Substitutions in an antibody Fv designed against 6-carboxy-5,6,7,8-tetrahydropterin synthase

The target was bacterial 6-carboxy-5,6,7,8-tetrahydropterin synthase: MPGIYDICVQDHFAAAHSLRGYDGNCSNLHGHNWVIEAHIRCTKLNQLGMGIDFRDVKGVVKDVLSKLDHTNLNEVAEFGSINPTAENLAKFLYSELSRRLNTEFIKVQKIMVFESPGCGSSYQEI

The starting Fv, numbered sequentially along each chain, was: VH: QITLKESGPTLVKPTQTLTLTCSFSGFSLSNDNVAVGWIRQPPGKALEWLALIRFNDVTDHTTSLKTRLTISKDTSKNQVVLTMTNMDPVDTATYYCARIVFSEGSFNSIFDIWGQGTTVTVSS VL: ELVLTQPPSVSAAPGQKVTISCSGSSSKLERYGVSWYQQLPGTAPKLLIYDNNERPSGIPDRFSGSKSGTSATLGITGLQTGDEADYYCGTLKIFLGVGVFGGGTELTVL

Co-folded model of the target and the binder:
């Protein structure tokens, strides 16, 4: 049975959002320090025993998050017609990071998005 | 045997759009460890990377030309297409396509197999 | 933005050794892999060295590469007239979408 390795890279960004149609305080524009975790599955290691260099992963993650950082998420094109919830952010980041990082031996497995400490959502595909 | 071949017009007038096709064999762009890139070389001058495309249509372009460059692929035909708008005499060059791979021993990428190149002249 | 600087030309006699330098403008080159390409007159470039010091199959061991800090070096021993070519260093990071070549070095074998 071939082994499977999972690696985790964490990063953050600051952005505001509001939840359209929500009855409560979240319907008003408010900001969070969003924390994300990218869980990446590797099925092969290189000669140095690495599936992928963390610095390369963090570079890609930082580039993707730069499009969201210091923005109002409701004004980002991807969230024009859907609420920028932690769940929808996780799916968006999953799609973008998979598009950039996936190779034959490296797959984005799951993205977790934390709106606040202890409050997070994840997205994965089977 | 892996090969790549560039095709397209050899003469283009200023302001016209150049379209070049890279036809390759011996590998498939459905493999997520490969990409195809374009490089140009003006007469007597250095190599300049232009653009690349991955199996999943992720693209990147050299910053100075990104508004003029479009790159696309047709995996079923083993072709990659480069489009460059608003051609100018300074764009006269030999244009190469090349296979991009990254080494199993590192995550750095290289242009491991090159086409023969096609010379494009932009003449007013 | 990363720039790779090479001397415009070098020369040496047949049988001699020559080195070609490639200096990076950024400390990022310390962790990037440097590749070397040979371009014989009238031909397409050919991969010569990758990952600083690795040779592809079919490249003789008289071609060597090294990197120290932000400087990379291509070494050629036992020079032959067939080695007259332009030599380019380069680096490409597909995950970051960055591709850069040096300005090239013309090798003359006298």
């Amino acid at each position: 049975m071939p082994g499977i390795y999972d690696i985790c890279v964490q990063d953050h960004f600051a952005a505001a959002h509001s939840l359209r149609g929500y009855d409560g305080n979240c319907s008003n524009l408010h900001g969070h320090n969003w924390v994300i975790e990218a869980h990446i599955r590797c099925t092969k290691l290189n000669q140095l025993g690495m599936g992928i260099d963390f610095r390369d992963v963090k570079g890609v993650v930082k580039d993707v998050l730069s499009k969201l950082d210091h923005t109002n998420l409701n004004e980002v094109a991807e969230f024009g017609s859907i609420n920028p919830t932690a769940e929808n952010l996780a799916k968006f980041l999953y799609s973008e990071l998979s598009r950039r990082l996936n190779t034959e031996f490296i797959k984005v497995q799951k993205i977790m998005v934390f709106e606040s400490p202890g409050c997070g959502s994840s997205y994965q595909e089977i | 045997q892996i090969t790549l071949k560039e095709s397209g017009p050899t003469l283009v007038k200023p302001t016209q759009t150049l379209t070049l096709t890279c036809s390759f064999s011996g590998f498939s762009l459905s493999n997520d460890n490969v990409a195809v890139g374009w490089i140009r070389q003006p007469p007597g001058k250095a190599l300049e990377w232009l653009a690349l495309i991955r199996f999943n249509d992720v693209t990147d372009h050299t910053t100075s030309l990104k508004t003029r460059l479009t790159i696309s692929k047709d995996t079923s035909k083993n072709q990659v297409v480069l489009t460059m708008t608003n051609m100018d005499p300074v764009d006269t060059a030999t244009y190469y396509c090349a296979r991009i791979v990254f080494s199993e021993g590192s995550f750095n990428s290289i242009f491991d197999i090159w086409g023969q190149g096609t010379t494009v002249t932009v003449s007013s | 933005e990363l720039v790779l600087t090479q001397p415009p030309s070098v020369s040496a006699a047949p049988g001699q050794k020559v080195t070609i330098s490639c200096s990076g403008s950024s400390s990022k080159l310390e962790r990037y892999g440097v590749s070397w390409y040979q371009q014989l007159p009238g031909t397409a470039p050919k991969l010569l060295i990758y990952d600083n010091n690795e040779r592809p199959s079919g490249i003789p061991d008289r071609f060597s590469g090294s990197k120290s800090g932000t400087s990379a070096t291509l070494g050629i021993t036992g020079l032959q007239t067939g080695d007259e070519a332009d030599y380019y260093c380069g680096t490409l990071k597909i995950f970051l979408g960055v591709g850069v070549f040096g300005g090239g070095t013309e090798l003359t074998v006298l």

All structures and binding effects were computed and would have to be verified by experiment.

The first variant, made with the starting Fv as the template, carried VL F95→D in CDR-L3. The phenylalanine had rested against target I52, L101 and T103, with its backbone hydrogen-bonded to target R100. For this variant, binding was predicted to be weaker. No reliable pose was obtained, possibly because a carboxylate was poorly suited to this largely hydrophobic patch.

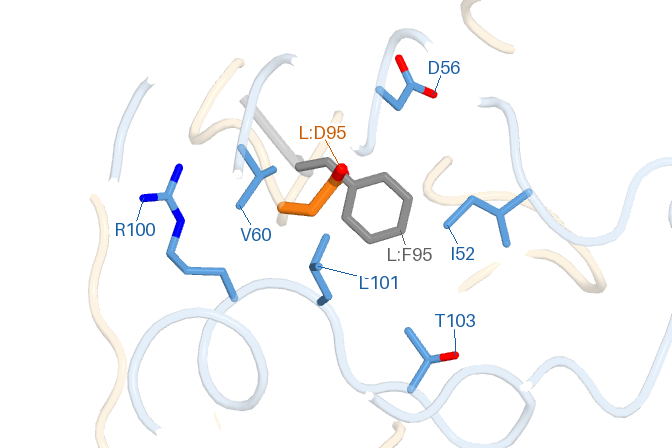
VL F95→D, with the old side chain in gray, the new one in orange, and target residues including I52, L101 and T103 in blue. In every panel, a dashed line is a polar contact in that particular model; the text goes by what most predictions agree on, which may be fewer bonds.

VL F95→Y added a hydroxyl to the ring that contacted target I52, L101 and T103. Benchmarked against the template, the variant ranked about equally for predicted binding and was not kept. Tyrosine reproduced the packing and the backbone hydrogen bond, suggesting that the ring did the work.

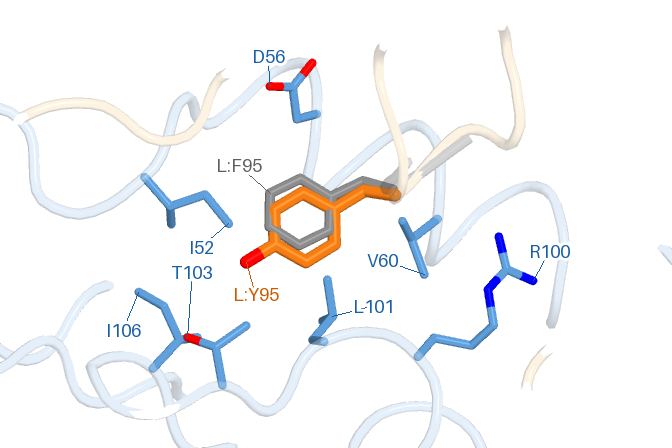
VL F95→Y with target I52, L101, T103 and I106.

VL L96→F enlarged the neighboring residue, which lay against target G59 in a helix. In silico, affinity declined relative to the template. The complex could not be modelled with confidence; the rigid ring may have been too bulky for so close an approach to the helix backbone.

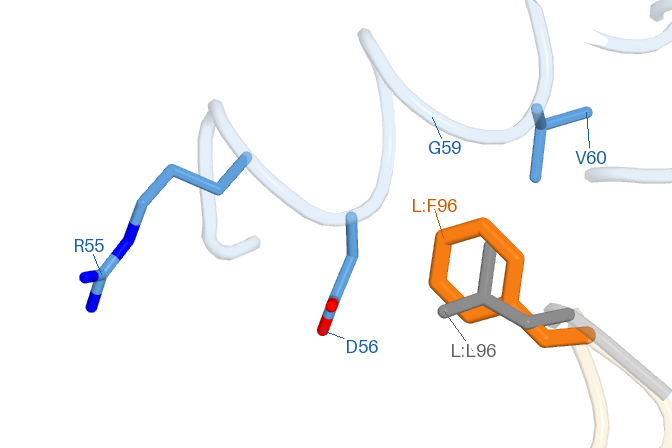
VL L96→F with target G59 and V60.

VH V58→N placed an amide in CDR-H2, where valine had leaned on target R99. With this substitution, the modelled association seemed to hold, and the template was unchanged. Asparagine kept the packing and hydrogen-bonded to target R99. Elsewhere, VH G105 gained a backbone hydrogen bond with target Q47 while VH E104 lost its salt bridge to target K44, so gains and losses may have cancelled.

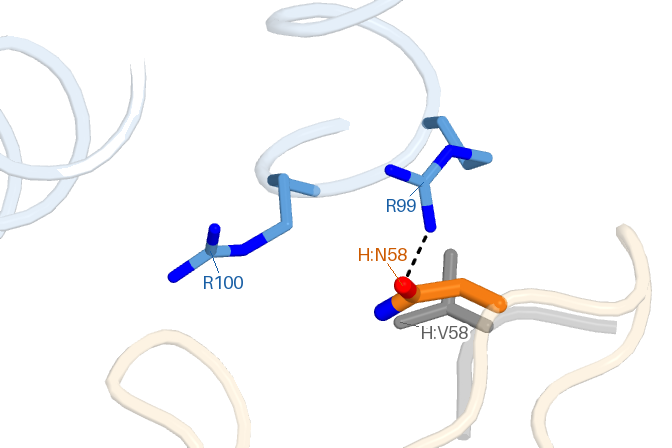
VH V58→N with target R99 and R100.

VH N56→G was paired with VL F95→Y. The CDR-H2 asparagine had hydrogen-bonded to the backbone of target R99, and the phenylalanine had covered target I52, L101 and T103. When it came to this pair, predicted binding got worse, and no dependable pose emerged. Because the tyrosine alone had been tolerated, the glycine was the likelier cause, perhaps through a lost hydrogen bond or a looser loop.

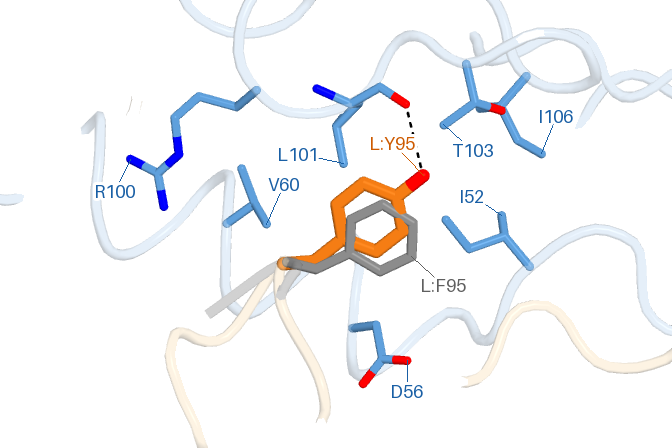
VL F95→Y, one of the paired substitutions, with target I52, L101 and T103.

VH G105→P altered a CDR-H3 residue that had only grazed target N46 and Q47. Given this substitution, the Fv was expected to bind better, and the variant became the template. Proline nestled against target Q47, their backbones formed a hydrogen bond, and VH F107 gained packing against target K44 and L45. The ring probably restricted CDR-H3 to a shape that matched this target loop.

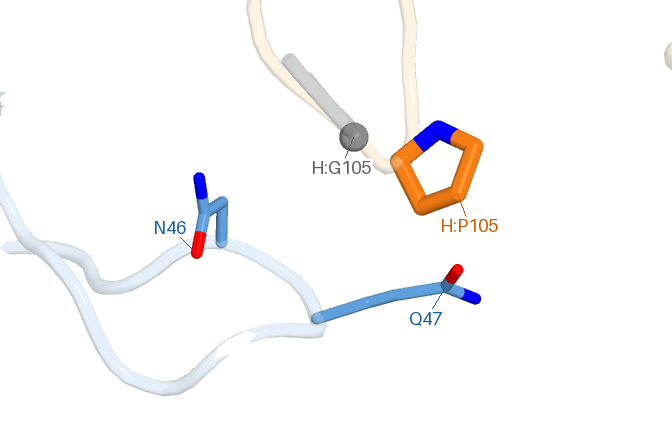
VH G105→P with target N46 and Q47.

VH D32→P replaced a CDR-H1 aspartate that sat against target T103 and E104. For this variant, computed binding was far stronger, and it was adopted as the template. Proline touched the same residues, so the contacts did not explain the gain. It may have helped by stiffening the loop or by removing a negative charge beside target E104.

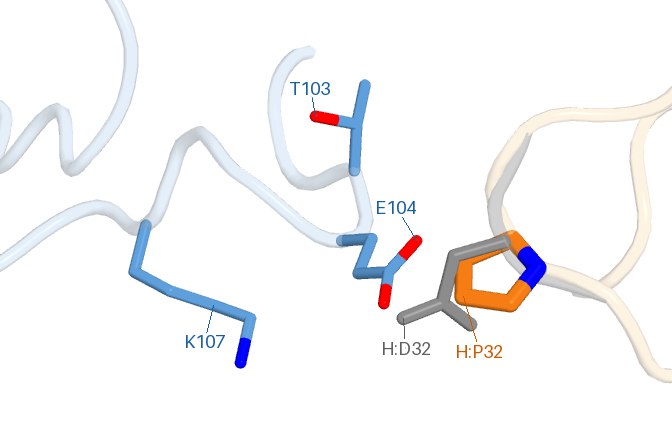
VH D32→P with target T103, E104 and K107.

VH P105→L exchanged the proline whose backbone was bonded to that of target Q47 for a larger, more flexible residue. Compared with the template, the variant ranked lower for predicted binding. Leucine instead contacted target N46, through packing and a backbone hydrogen bond. New packing appeared elsewhere against target M50, F105 and I106, but VH N33, E104 and S106 lost polar links to target E104, K44 and N46, respectively. The added hydrophobic contact apparently did not make up for these losses.

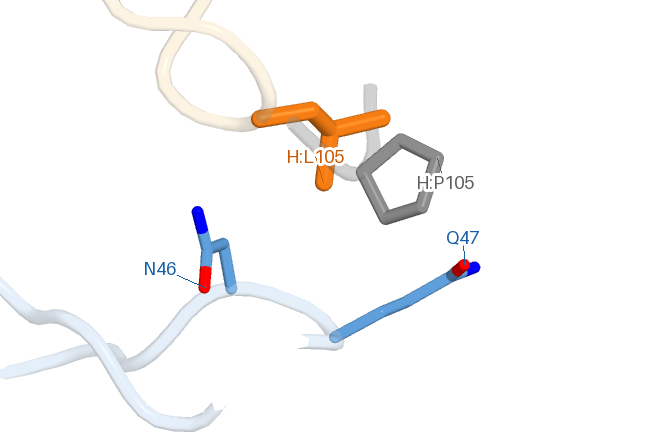
VH P105→L with target N46 and Q47.

VH F55→Y and VH D60→F were introduced together in CDR-H2. The original phenylalanine had scarcely reached target N102, and the aspartate had made no consistent contact. In silico, affinity improved, and both substitutions entered the template. VH Y55 hydrogen-bonded to the backbone of target N102, presumably through its hydroxyl, and VH F60 lay against target R100, as aromatic rings often do with arginine. Either or both could have produced the gain.

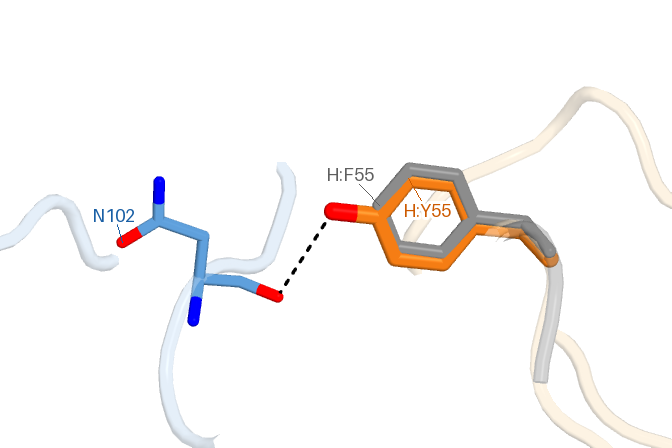
VH F55→Y with target N102.

VH P105→S put a small polar residue where proline had packed against target Q47 and bonded to its backbone. With serine, the modelled association seemed to deteriorate. As with leucine, the backbone bond moved to target N46. Despite new contacts with target T103, F105 and I106, VH N33, Y55 and E104 lost their links to target E104, N102 and K44, respectively. Similar results from such different side chains pointed to the value of proline's backbone constraint.

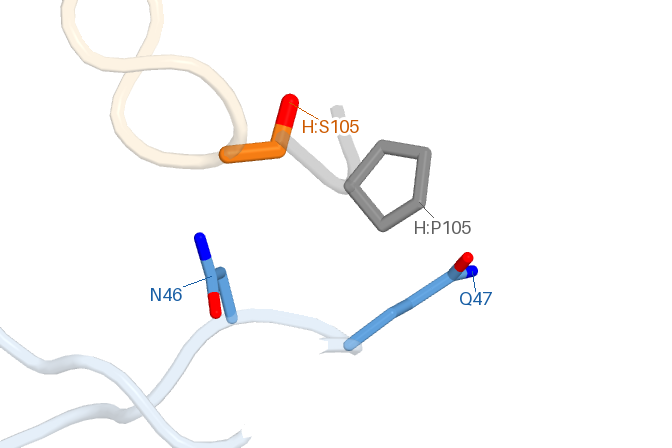
VH P105→S with target N46 and Q47.

VH R54→W and VH V58→Y brought large aromatic residues into CDR-H2. The arginine had hydrogen-bonded to the backbone of target R100 and N102, and the valine had touched target R99. In this case, predicted binding got far worse, and the Fv could not be placed reliably. Loss of the arginine's bonds was a plausible cause, although the substitutions were not tested separately.

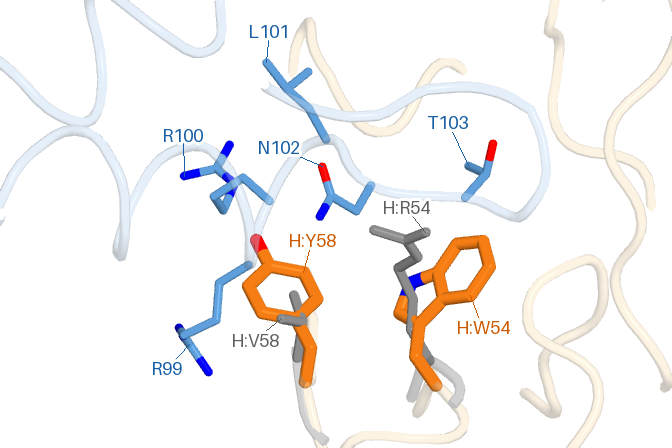
VH R54→W and VH V58→Y, laid onto the template's pose, with target R99, R100 and N102.

VL K93→R was combined with VL F95→L in CDR-L3. The lysine had formed a salt bridge with target D56, and the phenylalanine had contacted target I52, L101, T103 and I106. Given both substitutions, the Fv was expected to bind less well. Arginine preserved the salt bridge, whereas leucine kept only the backbone bond to target R100, and VH Y55 lost its bond to target N102. The missing aromatic packing offered a possible explanation, but neither substitution was isolated.

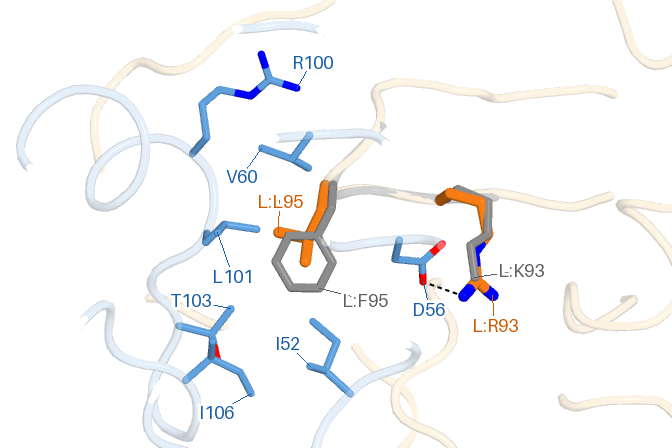
VL K93→R and VL F95→L with target I52, D56, L101, T103 and I106.

VH R54→Y, made alone, replaced the arginine that bridged the backbone of target R100 and N102. For this variant, binding was computed to be far weaker, with no trustworthy pose. A single hydroxyl probably could not stand in for a guanidinium group, which can donate hydrogen bonds to several carbonyls at once.

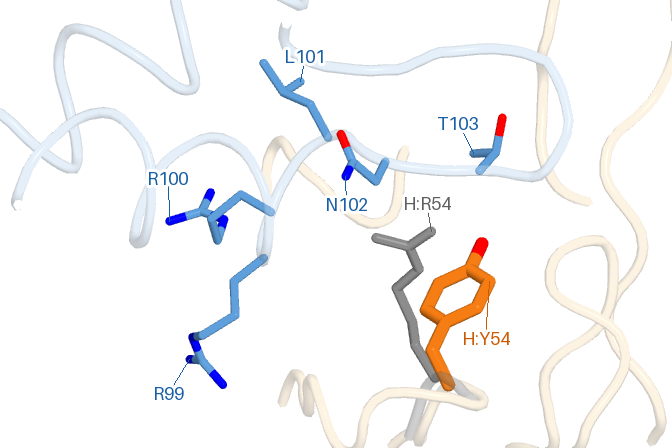
VH R54→Y, laid onto the template's pose, with target R100 and N102.

VL R31→Y changed a CDR-L1 arginine that formed a salt bridge with target D56 while pressing against the like-charged target R55. Set against the template, the variant ranked about equally for predicted binding and was not carried forward. Tyrosine retained only the packing against target R55, so relief of the repulsion may have offset the lost salt bridge.

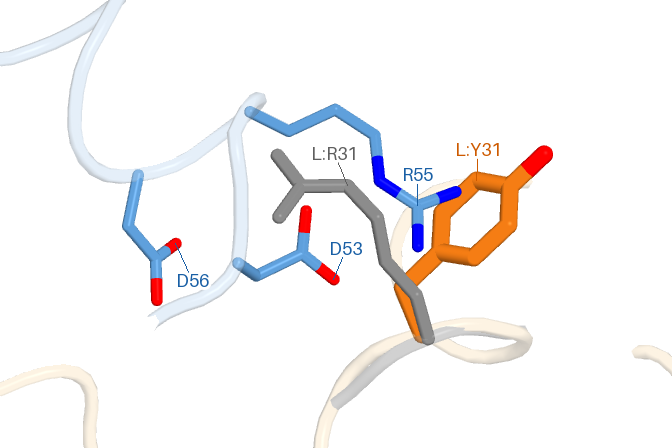
VL R31→Y with target D53, R55 and D56.

VH R54→L put an aliphatic side chain in place of the arginine bonded to the backbone of target R100 and N102. In silico, affinity declined steeply relative to the template, and the pose was left uncertain. Leucine's side chain cannot form hydrogen bonds, and the large losses with both aromatic and aliphatic replacements suggested that the site depended on arginine's reach and donor groups.

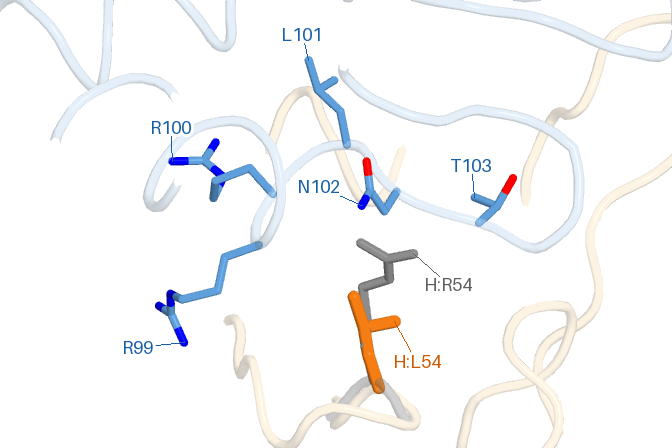
VH R54→L, laid onto the template's pose, with target R100 and N102.

The best design overall carried VH D32→P, F55→Y, D60→F and G105→P. It ranked far above the starting Fv for predicted binding, and its interface was modelled with confidence.

Its sequence was: VH: QITLKESGPTLVKPTQTLTLTCSFSGFSLSNPNVAVGWIRQPPGKALEWLALIRYNDVTFHTTSLKTRLTISKDTSKNQVVLTMTNMDPVDTATYYCARIVFSEPSFNSIFDIWGQGTTVTVSS VL: ELVLTQPPSVSAAPGQKVTISCSGSSSKLERYGVSWYQQLPGTAPKLLIYDNNERPSGIPDRFSGSKSGTSATLGITGLQTGDEADYYCGTLKIFLGVGVFGGGTELTVL

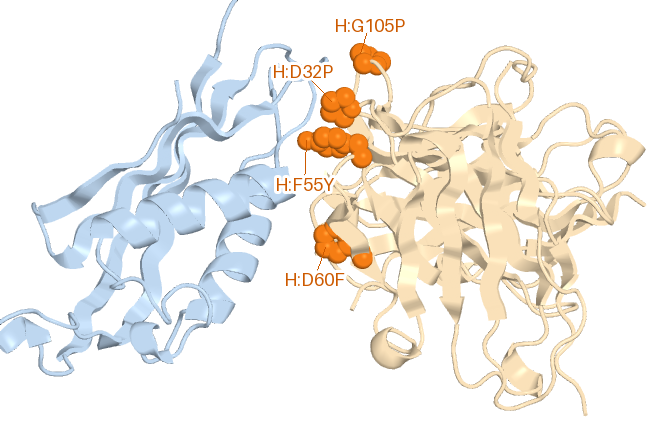
The whole final complex, with the target in pale blue, the Fv in pale orange and the substituted side chains as orange spheres.

Taken together, the predictions favored hydrogen-bond donors facing the backbone of target R99 to N102, above all VH R54 and probably VH N56. VH Y55 and F60 were favored as a pair along the same stretch. Proline was preferred at VH 32, against target T103 and E104, and at VH 105, against target Q47. The models also favored an aromatic ring, phenylalanine or tyrosine, at VL 95 over target I52 and L101, and leucine at VL 96 beside target G59. Salt bridges from VH E104 to target K44 and from VL K93 to target D56 were retained, though neither was tested alone, while VH 58 tolerated asparagine and VL 31 tolerated tyrosine. The predictions argued against aromatic or aliphatic replacements for VH R54, leucine or serine at VH 105, aspartate at VL 95, phenylalanine at VL 96 and, less directly, glycine at VH 56.